# Minibinder mutations against a Meloidogyne javanica Lon domain protein

The target was the Lon proteolytic domain-containing protein from Meloidogyne javanica.

Target sequence: MLSNIKNIKWKIAEAATQQETVNSLIGYEEKFFPSLPIGVFTILLETTDNLGRIIYVECANLKKGPKSVTTIGCAEDTKESCRIARAYTSKFMEQYIGLNVFDDQLIINMIPSGMPKSGGSGGVSVVTAMLSCLLAMPPENDYVMTGEITLTGKVIQVCGLEIKLKAAIRIQAKYIILPRAMESDWNQIKEEERGGITAYFVDYYIEIFKMLFPRVRLPDFNGASDLATN

Starting binder sequence: MSVYSKIMFFIAKNINKYGSENAKKLFRFLLEHGQEFSEENLRDVLDILEDHEDDSEEELDKLFKDLYEILEKLLEKIRKKR

In silico complex, binder last:
């Protein structure tokens, strides 16, 4: 019993030291929000220092006008991912919610703003921030996720699961949502290295929506495919 | 489509066409609280909306305001019984 208590205290101290090291290396406190505000979600990053990172995407609706989305602090391929997310979000809102948001001008900011982002692995988080903003409802707090979004709503596998998981563990996430295609990658991670996180595997973004916005009732569908698959 | 979804799409159509603030207010209320109403309550709401499908913009705006006030009071009664 005493040895178990000492081991627990040692692991807690080690984890705190590791977080302090990461904060010092990146120059900011990694977790800003005790709970997610409306229009905000986390993005898991794979990093070359093998520590991983949590960053935030935030979305605001400026007013109706000609620019469907404006992005800040992103590399060009991430900007393209945000345009895909914007298009999918408009289809989602029209078909599942009934609201026409094509004229809404959304602005996307990746925090911290001085650190360019690349790739599309945060696409599902960008859609979530957009929907949270447009619905004025915060997403559920206990989830992190990674996955590339498509115009049809299919969630595409991405790289860096082991490193992204380190970041998820640091912020004490309860659940991680992953593309179905990454289930084998998850199964190869030793259970003790999963940090007590439960994984959910999805094929389409609509499955993520039901987890993150459980109070919203959606129309019935008879098929498995997301509406955007037409 | 469920009764709830028919209600939400009816209201959304008005929001899309006219931008009614009362329609937006009712829509948000039902988005947040619609799960707490019985199917009977929702069917009554849908029947009312369908009876007024051809009403003018002004008449529908007033209807959405009235429905919001009725449903808000009904929700308070439902929660007190729990």
């Amino acid at each position: 019993m005493l040895s178990n208590i000492k081991n627990i205290k040692w692991k807690i101290a080690e984890a705190a030291t590791q977080q302090e090291t990461v904060n010092s290396l990146i120059g900011y406190e990694e977790k800003f929000f005790p709970s997610l505000p409306i229009g905000v979600f986390t993005i898991l990053l794979e990093t070359t220092d093998n520590l991983g990172r949590i960053i935030y995407v935030e979305c605001a609706n400026l007013k109706k006008g000609p620019k469907s989305v404006t992005t800040i602090g992103c590399a060009e391929d991430t900007k393209e991912s945000c345009r895909i997310a914007r298009a999918y979000t408009s289809k989602f809102m029209e078909q599942y919610i009934g609201l026409n948001v094509f004229d809404d001008q959304l602005i996307i900011n990746m925090i911290p703003s001085g650190m360019p982002k690349s790739g599309g692995s945060g696409g599902v988080s960008v859609v979530t921030a957009m929907l949270s903003c447009l619905l004025a409802m915060p997403p559920e707090n206990d989830y992190v996720m990674t996955g590339e979004i498509t115009l049809t709503g299919k969630v595409i596998q991405v790289c860096g699961l082991e490193i992204k998981l380190k970041a998820a563990i640091r912020i004490q996430a309860k659940y991680i949502i992953l593309p179905r295609a990454m289930e084998s990658d998850w199964n190869q991670i030793k259970e003790e290295e999963r940090g007590g996180i439960t994984a959910y595997f999805v094929d389409y973004y609509i499955e993520i929506f039901k987890m993150l916005f459980p109070r919203v009732r959606l129309p019935d569908f008879n098929g498995a495919s997301d509406l955007a698959t037409n | 489509m469920s009764v709830y979804s028919k209600i939400m799409f009816f209201i959304a159509k008005n929001i899309n066409k006219y931008g009614s603030e009362n329609a937006k207010k009712l829509f948000r209320f039902l988005l947040e609280h619609g799960q707490e109403f019985s199917e009977e309550n929702l069917r009554d709401v849908l029947d009312i909306l369908e009876d007024h499908e051809d009403d003018s913009e002004e008449e529908l705006d007033k209807l959405f305001k009235d429905l919001y006030e009725i449903l808000e009071k009904l929700l308070e009664k439902i929660r007190k019984k729990r």

Every structure and binding effect described here was computed, not measured.

## Binder helices 1 and 2 at target Leu99 and Met137

The mutation p.Ile15Glu, in binder helix 1, was predicted to weaken binding greatly. Ile15 had rested against target Leu99, whereas the glutamate version could not be placed on the target with confidence. The likely problem was a charged group, which is costly to take out of water, replacing one half of a hydrophobic pair. The starting binder remained the reference, meaning the best design so far and the parent of the next.

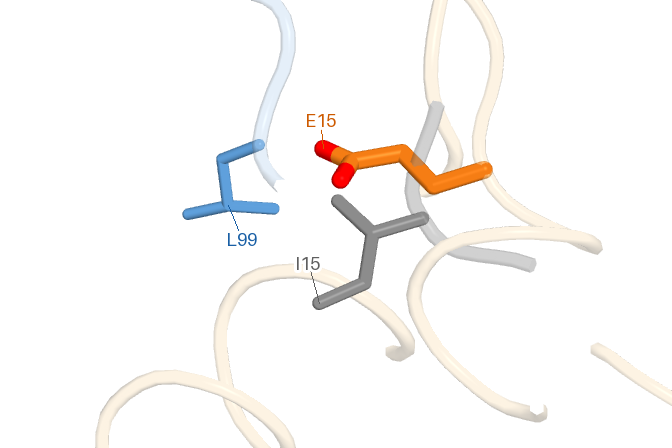
The p.Ile15Glu site beside target Leu99, with the old side chain in gray, the new one in orange and the target in blue. Throughout, dashed lines are the polar contacts of just the one model drawn; a bond that most other predictions lack is treated as absent in the text.

In helix 2, p.Glu32Tyr was predicted to strengthen binding greatly. Glu32 had lain against target Met137. Tyr32 kept that contact and also reached target Arg215, both leaning on it and hydrogen bonding to it. Tyrosine probably suited this mixed surface because it offers a broad ring for methionine along with a polar tip. This design became the reference.

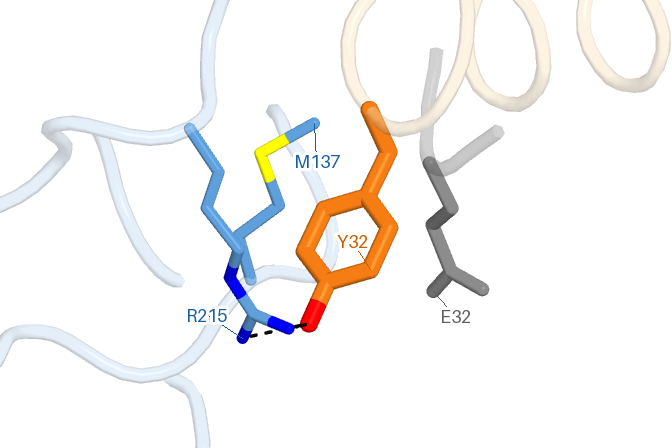
The p.Glu32Tyr site with target Met137 and Arg215.

## Binder helix 1 at target Gly98 and Asn100

The pair p.Asn16Tyr + p.Leu42Met, in helices 1 and 3, underperformed the reference in silico and was dropped. Asn16 had hydrogen bonded to the backbone of target Gly98, Asn100 and Leu227, while Tyr16 instead lay against target Leu227 and Ala228. Leu42 had only grazed target Arg217, and Met42 found no lasting partner. Binder Ala12 and Ile15 picked up nonpolar contacts, but binder Gly34 lost its backbone hydrogen bond to target Arg217. The lost hydrogen bonds may have outweighed the new packing, although the two mutations were not separated.

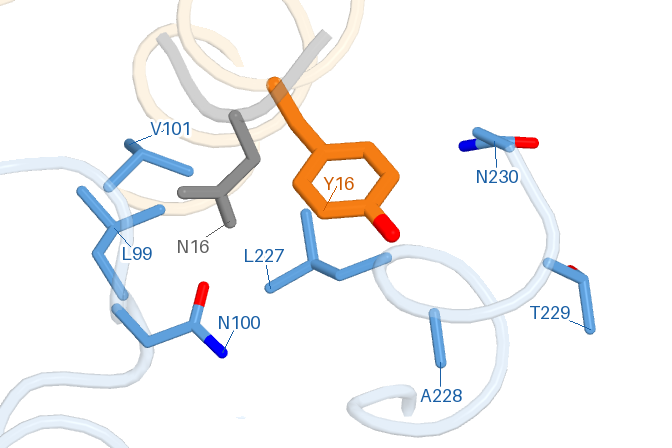
The p.Asn16Tyr site with target residues including Leu99, Asn100, Leu227 and Ala228.

On its own, p.Asn16Phe was computed to be strongly unfavorable and was discarded. No reliable binding mode emerged. A phenylalanine side chain cannot replace the hydrogen bonds of an amide, and together with the tyrosine result, this suggested that the target backbone here preferred a compact polar partner to a ring.

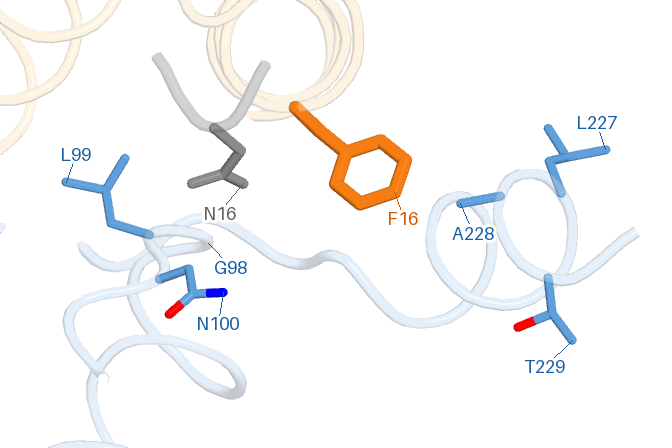
The p.Asn16Phe site with target residues including Gly98, Leu99, Asn100 and Leu227.

## Around target Ile97, Leu99 and Arg217

The design p.Lys17Arg + p.Leu31Gly was far inferior by the score and was not kept. Lys17, in helix 1, had made no steady contact with the target. Leu31, in helix 2, had touched target Ile97 and formed a backbone-to-backbone hydrogen bond with target Arg217. With both changed, the binder's placement became uncertain. Glycine was the likelier cause, since it removes a hydrophobic side chain and tends to loosen helices, but it was not tested alone.

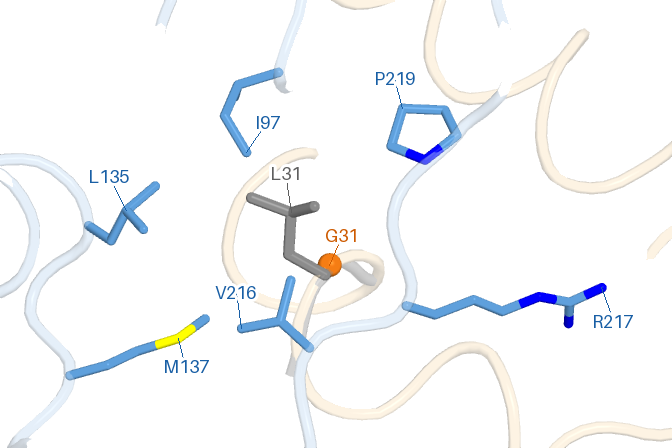
The p.Leu31Gly site, overlaid on the reference pose, with target residues including Ile97, Val216 and Arg217.

Within helix 1, p.Lys13Ala + p.Ile15Phe was expected to hurt badly, so the reference stood. Lys13 had merely brushed target Leu227, while Ile15 had sat against target Leu99. The mutant gave no trustworthy complex. A rigid ring may have been too bulky at position 15 despite being hydrophobic, though losing the lysine could also have contributed.

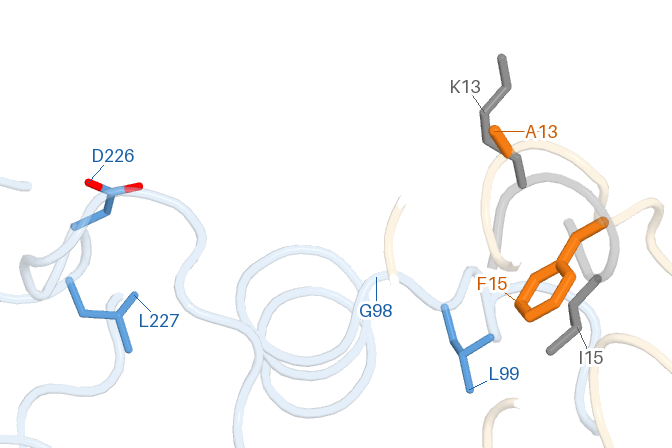
The p.Lys13Ala + p.Ile15Phe sites with target Gly98, Leu99, Asp226 and Leu227.

In helix 3, p.Leu42Asn was computed to be roughly neutral and was not carried forward. Both side chains only skimmed target Arg217. So marginal a contact probably left little to choose between nonpolar and polar chemistry.

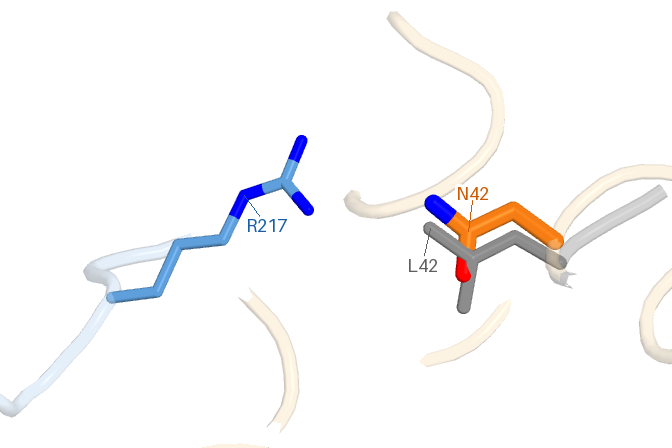
The p.Leu42Asn site with target Arg217.

Combining p.Tyr4His + p.Leu31Arg was predicted to weaken binding severely, and neither mutation was retained. Tyr4, in helix 1, had hydrogen bonded to the backbone of target Arg217 and lain across target Arg217 and Pro219. The new design had no dependable docked position. Histidine may have been too short to reproduce those contacts, and Arg31 would have brought a charge to the spot where leucine met target Ile97. Either or both could have been responsible.

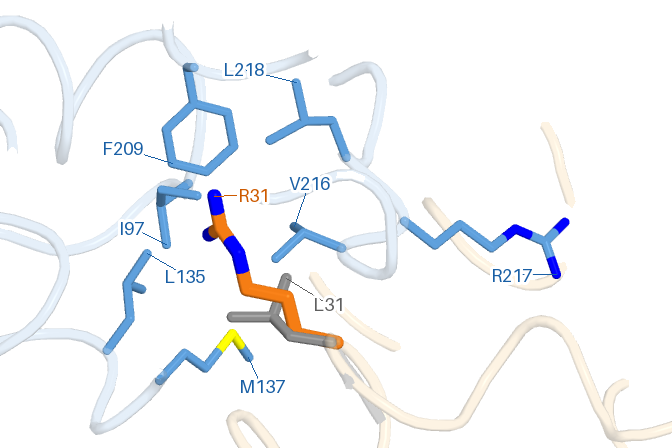
The p.Leu31Arg site, overlaid on the reference pose, with target residues including Ile97, Leu135, Met137 and Val216.

With p.Ile15Val, predicted binding was about unchanged, and the reference kept its isoleucine. Val15 still met target Leu99. Set beside the glutamate and phenylalanine designs, this suggested that a modest, branched aliphatic side chain was enough here.

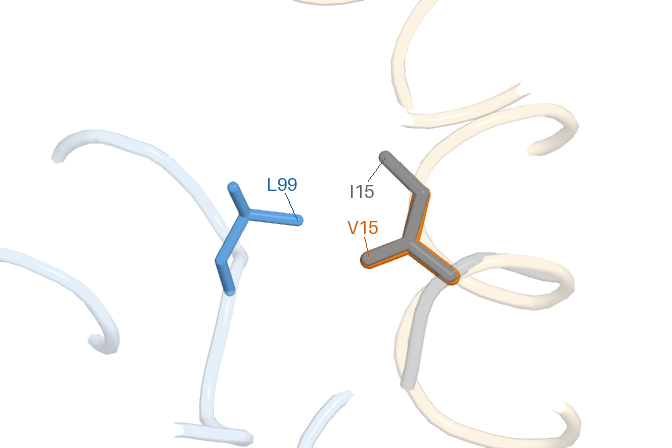
The p.Ile15Val site with target Leu99.

## Along the face of binder helix 2

The p.Gln35Tyr design outperformed the reference in silico and replaced it. Gln35 had hydrogen bonded to the backbone of target Arg215, whereas Tyr35 settled against target Arg217. Elsewhere, binder Glu39 gained a salt bridge to that same Arg217, and binder Asn16 and Lys24 gained packing on target Asn100 and Phe102, respectively. Aromatic rings often pair well with arginine, and this pairing, with the accompanying contacts, plausibly more than repaid the lost hydrogen bond.

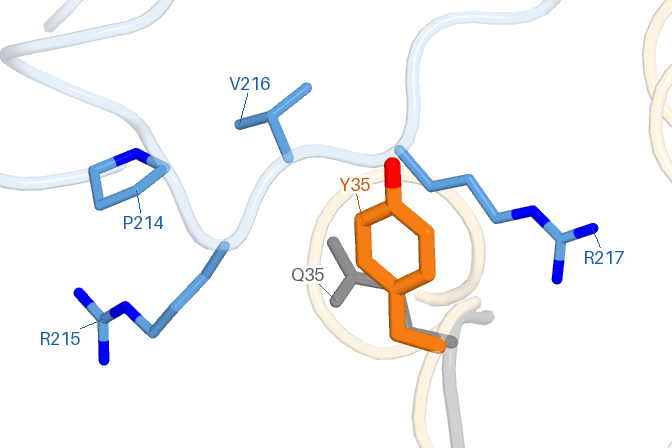
The p.Gln35Tyr site with target Pro214, Arg215, Val216 and Arg217.

The mutation p.Phe27His was computed to be unfavorable and was left behind. Phe27 had covered target Ile97 and Leu99. His27 kept the Leu99 contact but traded packing on Ile97 for a hydrogen bond to its backbone. Binder Ala12 and Arg28 gained contacts, while binder Met8 lost its hold on target Phe221, as did binder Phe9 on target Ala224 and Leu227. Hydrophobic coverage appeared to be worth more here than an added polar bond.

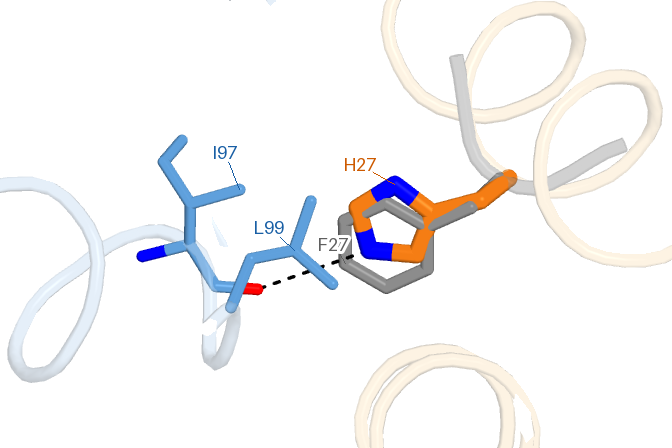
The p.Phe27His site with target Ile97 and Leu99.

Together, p.Arg28Phe + p.Lys80Ala were expected to help, and both entered the reference. Arg28 had made only glancing contact with target Phe102, Leu134, Leu135 and Met137, whereas Phe28 nestled against target Leu99 and Leu135. Binder position 80, in helix 4, had no stable target contact before or after. Binder Tyr32 exchanged its hydrogen bond to target Arg215 for one to the backbone of target Leu135 and gained contact with target Val216. The recently gained packing of binder Asn16 and Lys24 disappeared. A nonpolar ring on a nonpolar patch was the most plausible explanation, but no design isolated it.

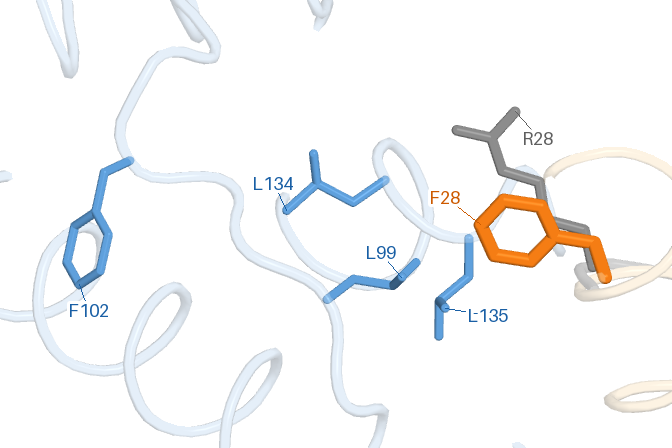
The p.Arg28Phe site with target Leu99, Phe102, Leu134 and Leu135.

## The target loop from Arg215 to Phe221

Back in helix 1, p.Tyr4Gly underperformed in silico by a wide margin and was rejected. Gly4 kept neither the tyrosine's hydrogen bond to the backbone of target Arg217 nor its packing on target Arg217 and Pro219. Binder Leu31 also lost contact with target Ile97, and binder Gly34 lost its hydrogen bond to target Arg217. Tyr4 therefore seemed to help seat helix 2 as well, although glycine's flexibility may have added to the damage.

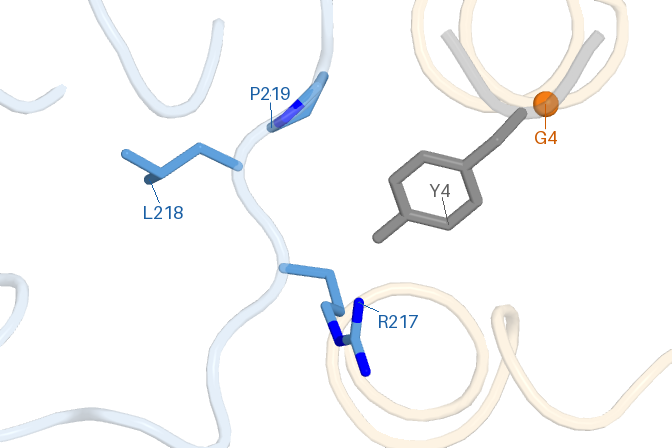
The p.Tyr4Gly site with target Arg217, Leu218 and Pro219.

In helix 4, p.Arg79Pro was inferior by the score, so arginine stayed. Arg79 had been close to the similarly charged target Arg215, and Pro79 no longer engaged the target. Meanwhile, binder Tyr32 gained packing on target Arg215 but lost its hydrogen bond to target Leu135 and its contact with target Val216. Proline may have disturbed the helix enough to outweigh any relief from charge repulsion.

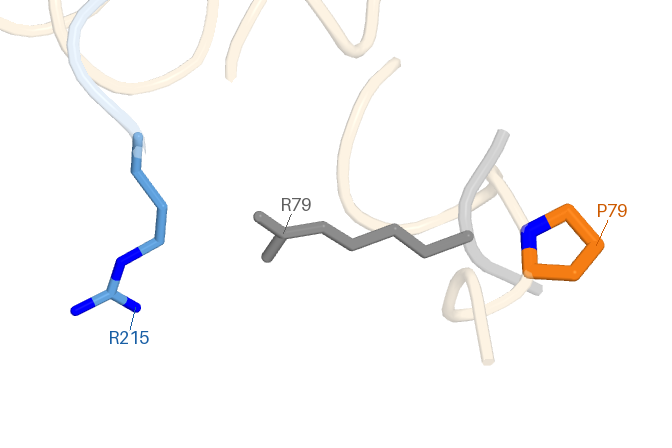
The p.Arg79Pro site with target Arg215.

The helix 1 mutation p.Ser5Ala was expected neither to help nor to hurt appreciably, and it was not adopted. Ser5 had hydrogen bonded to the backbone of target Asp220, while Ala5 only lightly touched target Pro219, Asp220 and Phe221. Binder Tyr32 also lost contact with target Val216. The contacts alone did not explain why these losses were tolerated.

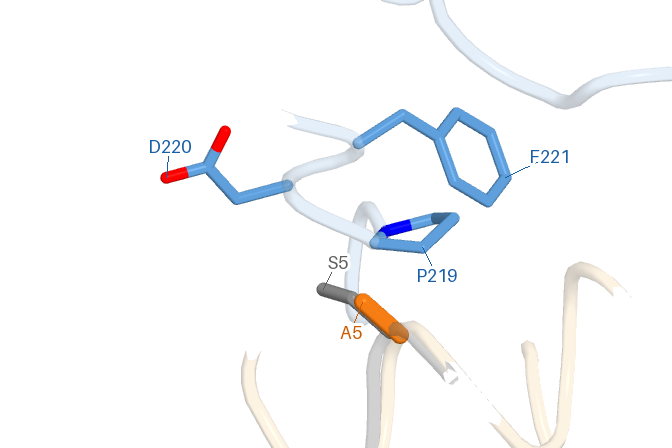
The p.Ser5Ala site with target Pro219, Asp220 and Phe221.

## The interface as a whole

The best design overall carried p.Arg28Phe + p.Glu32Tyr + p.Gln35Tyr + p.Lys80Ala. It far outperformed the starting binder in silico, and its interface was predicted with confidence.

Final binder sequence: MSVYSKIMFFIAKNINKYGSENAKKLFFFLLYHGYEFSEENLRDVLDILEDHEDDSEEELDKLFKDLYEILEKLLEKIRAKR

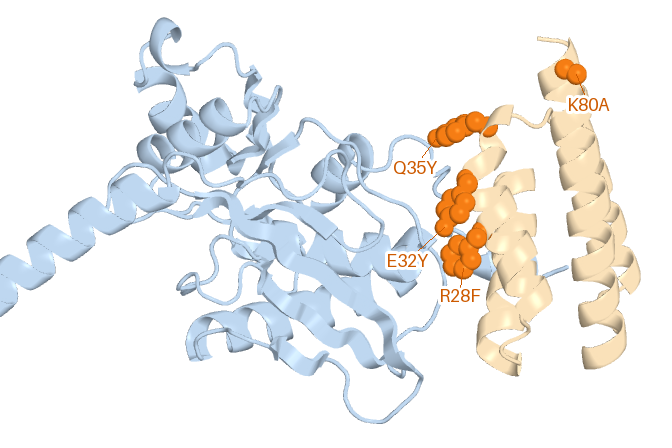
The whole final complex, with the target in pale blue, the binder in pale orange and the side chains that differ from the start as orange spheres.

The predictions favored a binder that covered target Ile97, Leu99 and Leu135 with nonpolar side chains: isoleucine or valine at binder position 15, phenylalanine at 27 and, on the evidence of paired mutations, phenylalanine at 28 and leucine at 31. They also favored tyrosine at binder positions 4 and 35, against target Arg217, and at 32, beside target Met137. At binder position 16, they preferred asparagine, hydrogen bonded to the backbone of target Gly98 and Asn100. Binder positions 5 and 42 tolerated alanine and asparagine, respectively.

Designs fared worse in the predictions when they put charged or polar groups on the hydrophobic contacts, aromatic rings at binder positions 15 or 16, or glycine or proline at the helical sites tested. Rings were favored where they appeared to add packing on the target, but not where they displaced the Asn16 hydrogen bonds.